User: The target is an arsenate reductase of the glutaredoxin type, from Alphaproteobacteria. Its site spans helices and neighbouring loops, and the binder is an antibody Fv.
Target sequence: MIIIYHNNRCSKSRHCLDLLKESKSDYKIIEYLKDELSTYAIKDIINKLEGNIKDVIRVNEKEIKGLKVDLENKDAIVDMISMYKICLQRPIIYVNKKYVICRPPEKVLQFIKK
Starting design: VH: QVQLKESGPGLVAPSQSLSITCTVSGFSLTERNVNWVRQPPGKGLEWLGMIAPSGLTAYNSALKSRLSISKDNSKSQVFLKMNSLHTDDTARYYCARMDGWPLGYWGQGTTLTVSS VL: DIQMTQSPASLSASVGETVTITCRASGNVDGDVAWYQQKQGKSPQLLVYYASNLADGVPSRFSGSGSGTQYSLKINSLQPEDFGSYYCQHSLFPPLTFGGGTKLEIK

Co-folded model of the target and the binder:
Amino acid sequence: MIIIYHNNRCSKSRHCLDLLKESKSDYKIIEYLKDELSTYAIKDIINKLEGNIKDVIRVNEKEIKGLKVDLENKDAIVDMISMYKICLQRPIIYVNKKYVICRPPEKVLQFIKK
Amino acid sequence: QVQLKESGPGLVAPSQSLSITCTVSGFSLTERNVNWVRQPPGKGLEWLGMIAPSGLTAYNSALKSRLSISKDNSKSQVFLKMNSLHTDDTARYYCARMDGWPLGYWGQGTTLTVSS
Amino acid sequence: DIQMTQSPASLSASVGETVTITCRASGNVDGDVAWYQQKQGKSPQLLVYYASNLADGVPSRFSGSGSGTQYSLKINSLQPEDFGSYYCQHSLFPPLTFGGGTKLEIK
């Protein structure tokens, strides 16, 4: 089962979801801006992320412009996302007990059946 | 049994500074955000700012130059400081906690009157 | 910053009536809207979070709805204890702006 953390306003997130829909893999959609995104869920993403944790922050979002946050600090990243949910990078999938940022969206193809 | 309780000076002269303390119990300041909200007499709610577990803060844009939020995790206390007070700062001041929900737990509030 | 424009500013209704309060965000808040009730002399209490979820202990006659920039709080079959002030708030990113409020008076 693959879980996708999805933002329907984002074309890359929609593309990743379309690839999942066309696959034979079971999947579940979490629209994280509409659903509760607890501090616990954010910590889980950060702790199990494949790759660099600073990539989970969309640093160019206007809402966080001018904030001085240590992007090498897990707790600071968690707080940033908790306060500014819009700055969470998307799409993110949960698969094989790890979180993966699917940019480009075709990265999901590494994890689908067939 | 999450509780928050505000305490402050009650009455302050214009141009002076405000310090209000929020004492919390039933949760840790290392795990939850705390927000400050005020309400002038007969008027609506105004969000002032917040402090996160790591100490990261955010402020109301119109008041940012006069506000400072800090905390002492070991004392379970959050502090609101506001400089250069005006009579328009007369209000009831609340602290409130987010727990996966916007502001699910509120203190009783403490009244500040700014008057000469 | 996102502004929350709440309407009406005041409302009178009779017990048993259904009322709707609306809130418009100046930008998309993606459902991250809460509604609060404040009875005179008391702290605000959360009614609805994430647009449509009732907080624990809130009567089912309250309901929230909306998406994007348009949100509503509906109160079916008004009771005498429902009069007071109501506020919307977004929580997508700071500042976590409140609407101007609605004063509900029971006739």

Model: Every structure and effect on binding here is computed, not measured. Numbering is sequential along each chain; binder residues are marked VH or VL, and unmarked residues are the target's. Each design is compared with the incumbent, the best so far.

User: Take G to A at VH position 55, which grazes D79, and D to L at VL position 30, which contacts L33 and salt-bridges R9. Does the modelled complex tighten or loosen?

Model: Neither; it is about unchanged, so the starting design stays. VH A55 makes no lasting contact, and VL L30 touches only L33. The salt bridge may be dispensable, or offset by new packing between VH L56 and M80.

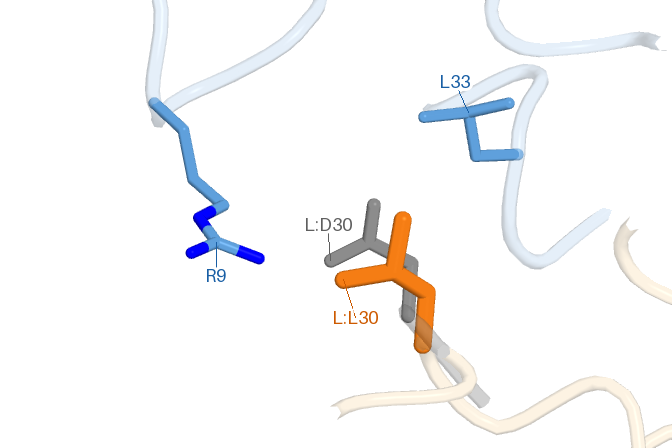
VL D to L at position 30 near R9 and L33, with the old side chain gray, the new one orange and target residues blue. Only one of the repeated predictions is pictured each time, with dashes for its possible hydrogen bonds; only those that persist from model to model count as bonds in the text.

User: Is predicted binding better with S to N at VH position 54 and Y to R at VL position 50? The serine touches D75 and hydrogen-bonds to D79; the tyrosine lies against K34.

Model: No, worse, and the binder has no reliable placement. Arginine may be repelled by K34, but either edit could be responsible.

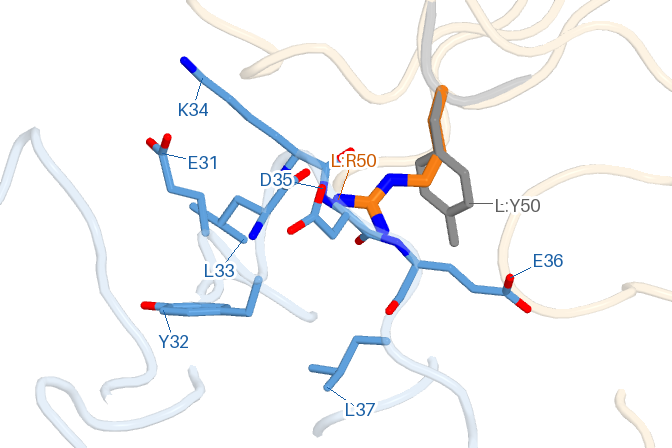
VL Y to R at position 50, overlaid on the earlier pose near L33, K34 and D35.

User: The phenylalanine at VL position 93 rests on E63 and Y84. Is F to I a predicted upgrade or downgrade?

Model: A downgrade, with the docking uncertain. Isoleucine is also hydrophobic, but its branch next to the backbone may fit poorly here.

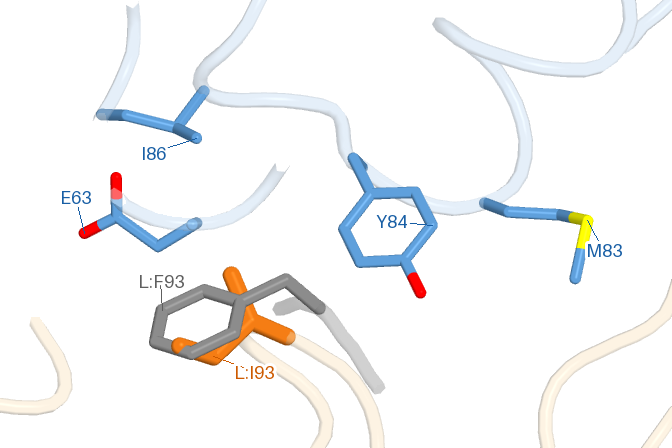
VL F to I at position 93, near E63 and Y84.

User: State how D to W at VL position 30, replacing the contacts with R9 and L33, alters the modelled interaction.

Model: It is diminished, and no clear pose emerges. Since leucine is tolerated, tryptophan's bulk is a likelier cause than the missing charge.

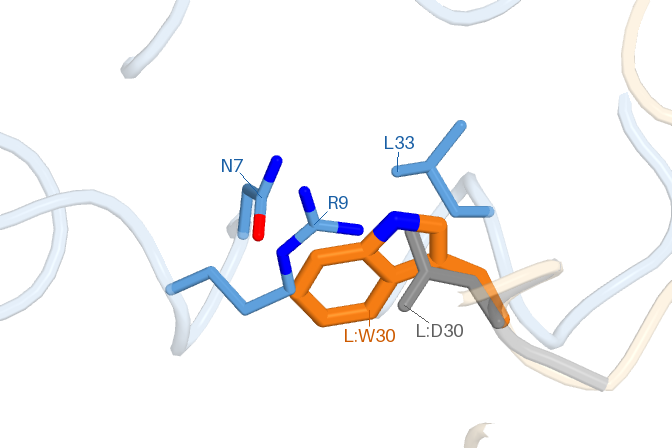
VL D to W at position 30, overlaid on the earlier pose near N7, R9 and L33.

User: Next are N to A at VH position 33, which hydrogen-bonds to S82, and S to V at VL position 91, which brushes K85. Is the computed complex tighter or looser?

Model: Looser, with no dependable pose. Both edits remove polar groups, but their effects cannot be separated.

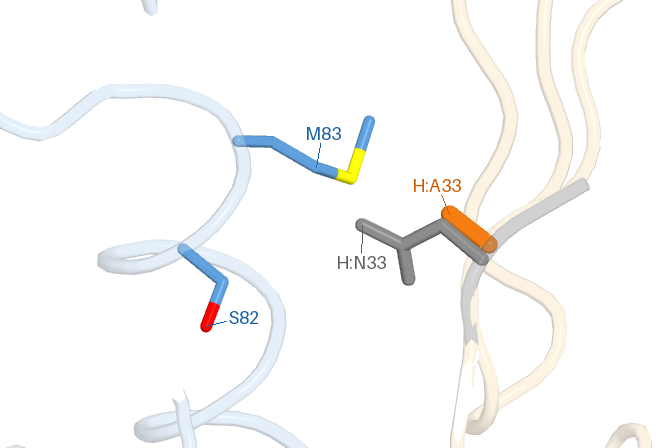
VH N to A at position 33, near S82 and M83.

User: Does L to V at VH position 56, where leucine covers D79 and M83, improve predicted binding?

Model: No, it is worse, and the placement is doubtful. Valine is probably too short to cover that helix surface.

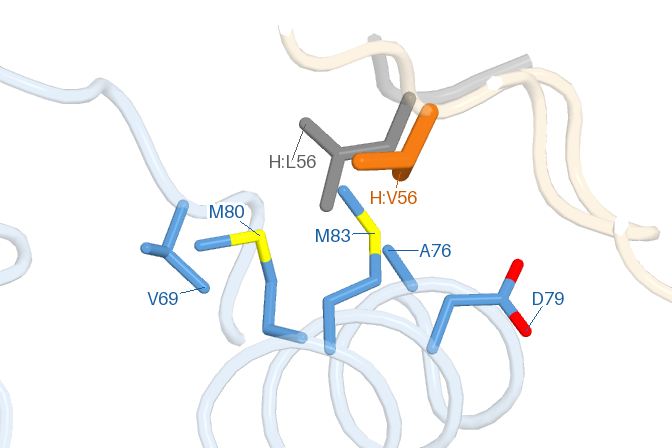
VH L to V at position 56, near V69, D79 and M83.

User: The glycine at VH position 100 hardly reaches E36. Is G to N an upgrade or a downgrade in the model?

Model: An upgrade, and the new incumbent. Asparagine packs against E36 and S38 and hydrogen-bonds to E36 and the T39 backbone. A small amide plausibly suits these exposed polar groups, outweighing the loss of VH N33's bond to S82 and VL D30's packing on R9.

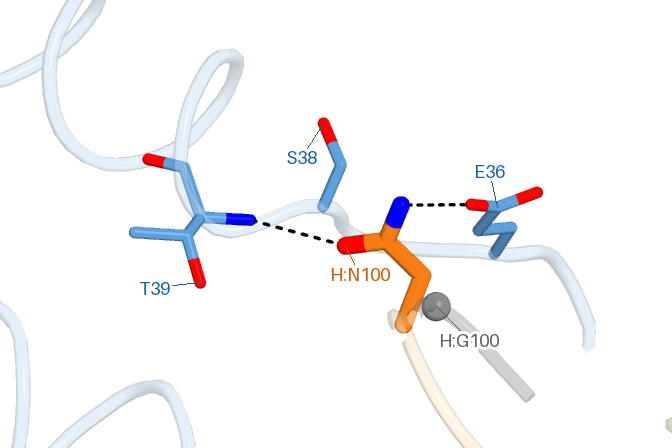
VH G to N at position 100, near E36, S38 and T39.

User: Consider N to Y at VH position 100, replacing that amide, with Y to E at VL position 50, now against D35 and E36. What happens to the predicted interaction?

Model: It is greatly diminished, with no trustworthy pose. The ring may crowd the amide's niche, and glutamate may repel the acidic loop; either could suffice.

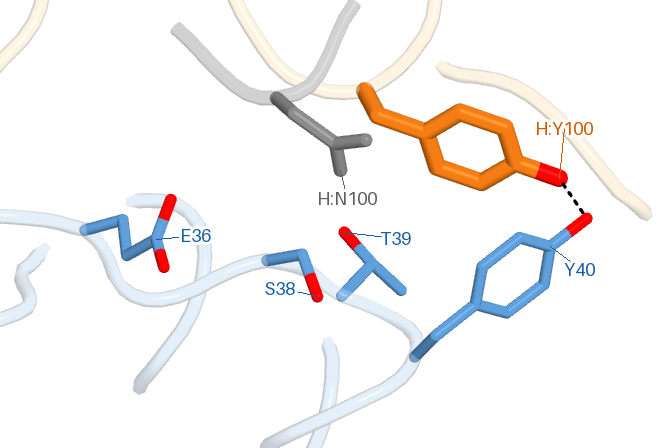
VH N to Y at position 100, near E36, S38, T39 and Y40.

User: In VL, take D to Y at position 32, which salt-bridges K85, and P to Y at position 94, which sits on M83 and Y84. Does the modelled complex tighten or loosen?

Model: It loosens sharply, and the binder finds no settled position. Crowding by either ring is plausible, as is the loss of the charge pair.

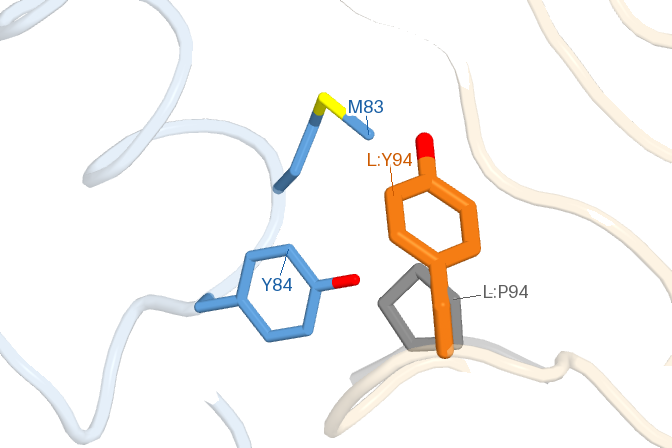
VL P to Y at position 94, overlaid on the earlier pose near M83 and Y84.

User: Is binding expected to improve with R to D at VH position 32, which has no stable contact, and D to N at VL position 30, which meets R9 and L33?

Model: No, it is far worse, with the pose unresolved. The earlier contacts explain little, since VL position 30 can lose its charge. Charge reversal in VH, facing an acidic target loop, is one possibility.

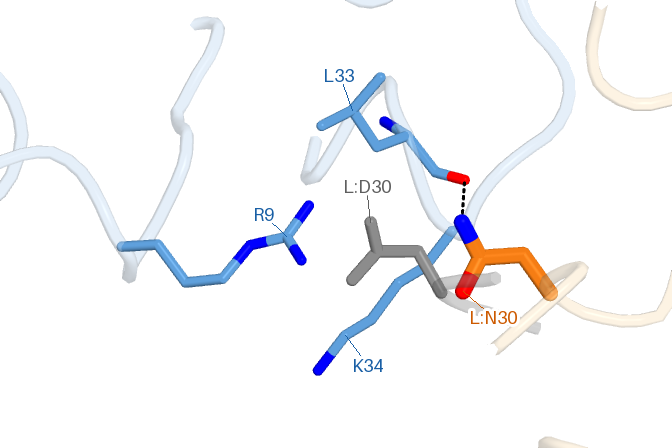
VL D to N at position 30, near R9, L33 and K34.

User: Now M to F at VH position 50 and P to F at VL position 94. Both old residues touch M83, and the proline also touches Y84. Predicted upgrade or downgrade?

Model: A large downgrade, without a credible pose. Rigid rings converging on M83 may overfill the space.

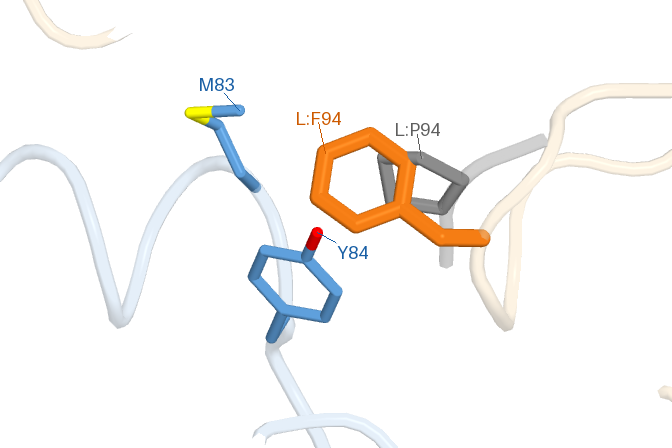
VL P to F at position 94, overlaid on the earlier pose near M83 and Y84.

User: How does the computed interaction change with S to F at VH position 54, beside D75 and D79, and F to L at VL position 93, on E63 and Y84?

Model: It is greatly enhanced, and this becomes the incumbent. VH F54 spreads over K43, D75, V78 and D79, keeping the backbone hydrogen bond to D79, while VL L93 retains the old partners. New hydrogen bonds reach T39, D79 and S82, though VL D32 loses K85. The ring probably gains by covering V78 and the carbon stems of charged residues, but it is not tested alone.

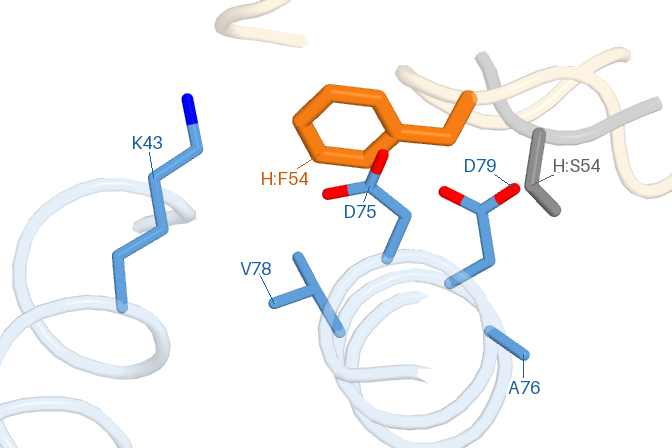
VH S to F at position 54, near K43, D75, V78 and D79.

User: In VL, take Y to I at position 50, against K34, and L to F at position 93, against E63 and Y84. Tighter or looser in the model?

Model: Neither, so the incumbent stays. Both keep their partners, though VH N33 loses its bond to S82. Restoring phenylalanine at little apparent cost suggests that VH F54 drives the preceding gain.

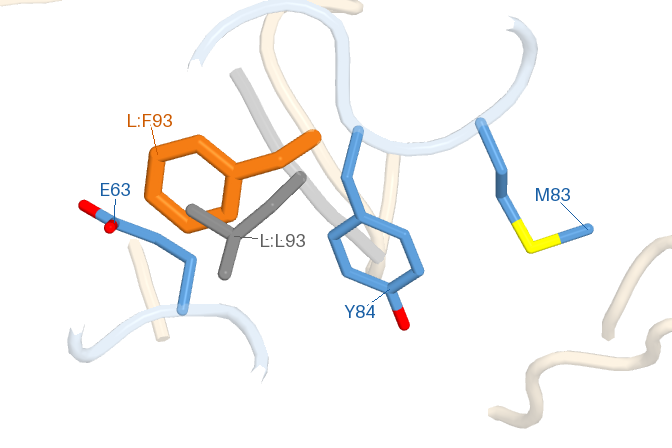
VL L to F at position 93, near E63, M83 and Y84.

User: Is predicted binding better with M to Y at VH position 50, on M83, and D to Y at VL position 32, now just skimming L33?

Model: No, far worse. The tyrosines pack on M83 and L33 respectively and hydrogen-bond to their backbones, while VL P94 loses M83. These contacts do not explain so large a drop; the rings may strain the fit.

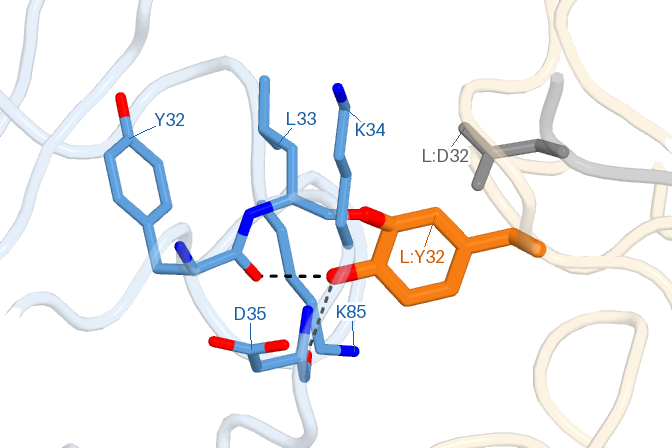
VL D to Y at position 32, near L33, K34 and K85.

User: The asparagine at VH position 33 hydrogen-bonds to the S82 backbone. Is N to V a computed upgrade or downgrade?

Model: Neither; a sideways move, not carried forward. Valine only grazes S82, but VH A52 gains M83, VL Y50 gains L33, and VL D32 regains K85. The hydrogen bond appears replaceable.

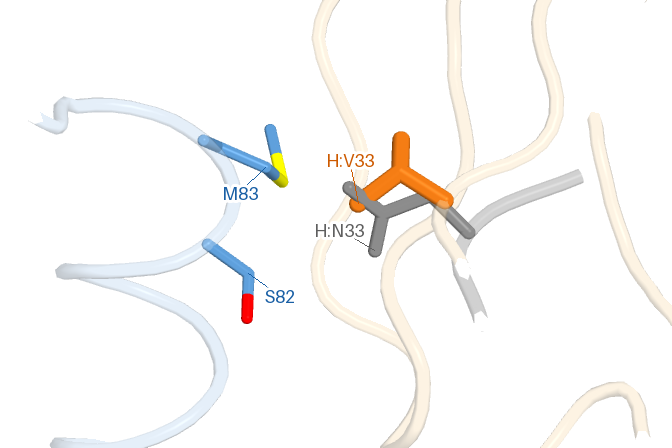
VH N to V at position 33, near S82 and M83.

User: State the predicted effect of A to K at VH position 52, where alanine sits against D79.

Model: The interaction is greatly diminished. Lysine touches D79, S82 and M83 and hydrogen-bonds to S82, but forms no salt bridge. VH E31 and VH N33 lose their hydrogen bonds, and VL D30 its bridge to R9, suggesting that the long side chain disturbs a snug fit.

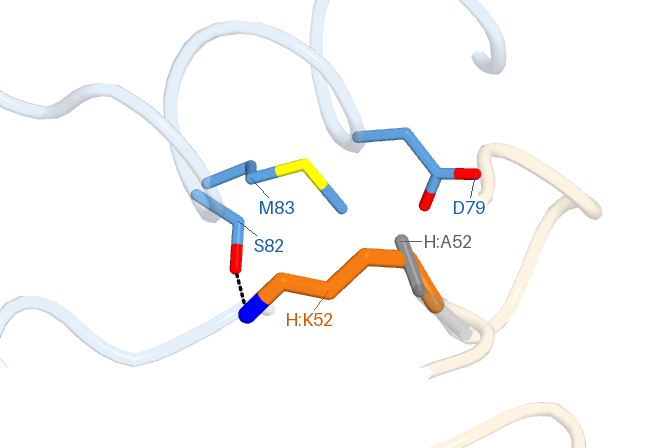
VH A to K at position 52, near D79, S82 and M83.

User: In VL, take D to V at position 32, which skims L33, and P to G at position 94, on M83 and Y84. Does the modelled complex tighten or loosen?

Model: It tightens, giving a new incumbent with a shifted pose. VL V32 brushes I86, and the VL G94 backbone hydrogen-bonds to Y84. VH M50 gains Y84, VH A52 gains M83, and VH N100 bonds to the Y32 backbone, while VL D30 loses R9. Removing proline frees a backbone NH and may let the binder settle, though either edit could contribute.

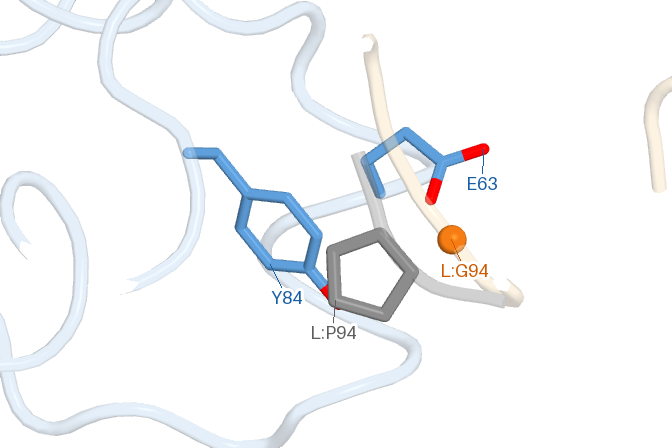
VL P to G at position 94 near E63 and Y84, with the old binder overlaid on the new pose.

User: Which design is best overall, and what does this target want?

Model: This incumbent, which has a confidently modelled interface and is predicted to bind far better than the start. It carries VH F54 and N100, and VL V32, L93 and G94.
Final design: VH: QVQLKESGPGLVAPSQSLSITCTVSGFSLTERNVNWVRQPPGKGLEWLGMIAPFGLTAYNSALKSRLSISKDNSKSQVFLKMNSLHTDDTARYYCARMDNWPLGYWGQGTTLTVSS VL: DIQMTQSPASLSASVGETVTITCRASGNVDGVVAWYQQKQGKSPQLLVYYASNLADGVPSRFSGSGSGTQYSLKINSLQPEDFGSYYCQHSLLGPLTFGGGTKLEIK

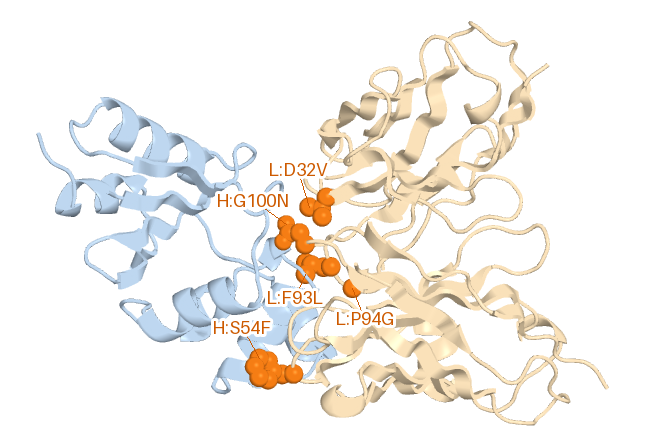
The whole final complex, target pale blue and binder pale orange, with side chains that differ from the start as orange spheres.

The predictions favor nonpolar cover for the helix surface around D79 and M83: phenylalanine at VH position 54, leucine at VH position 56, methionine at VH position 50 and a small alanine at VH position 52. They favor asparagine at VH position 100, hydrogen-bonding to the loop around E36. Near Y84, they favor leucine or phenylalanine at VL position 93, and glycine at VL position 94 paired with valine at VL position 32. The salt bridges to R9 and K85 appear optional.

They disfavor lysine at VH position 52, valine at VH position 56, tryptophan at VL position 30 and isoleucine at VL position 93. On the weaker evidence of paired edits, they also disfavor charges at VL position 50 and aromatic rings at VH positions 50 and 100 and VL positions 32 and 94.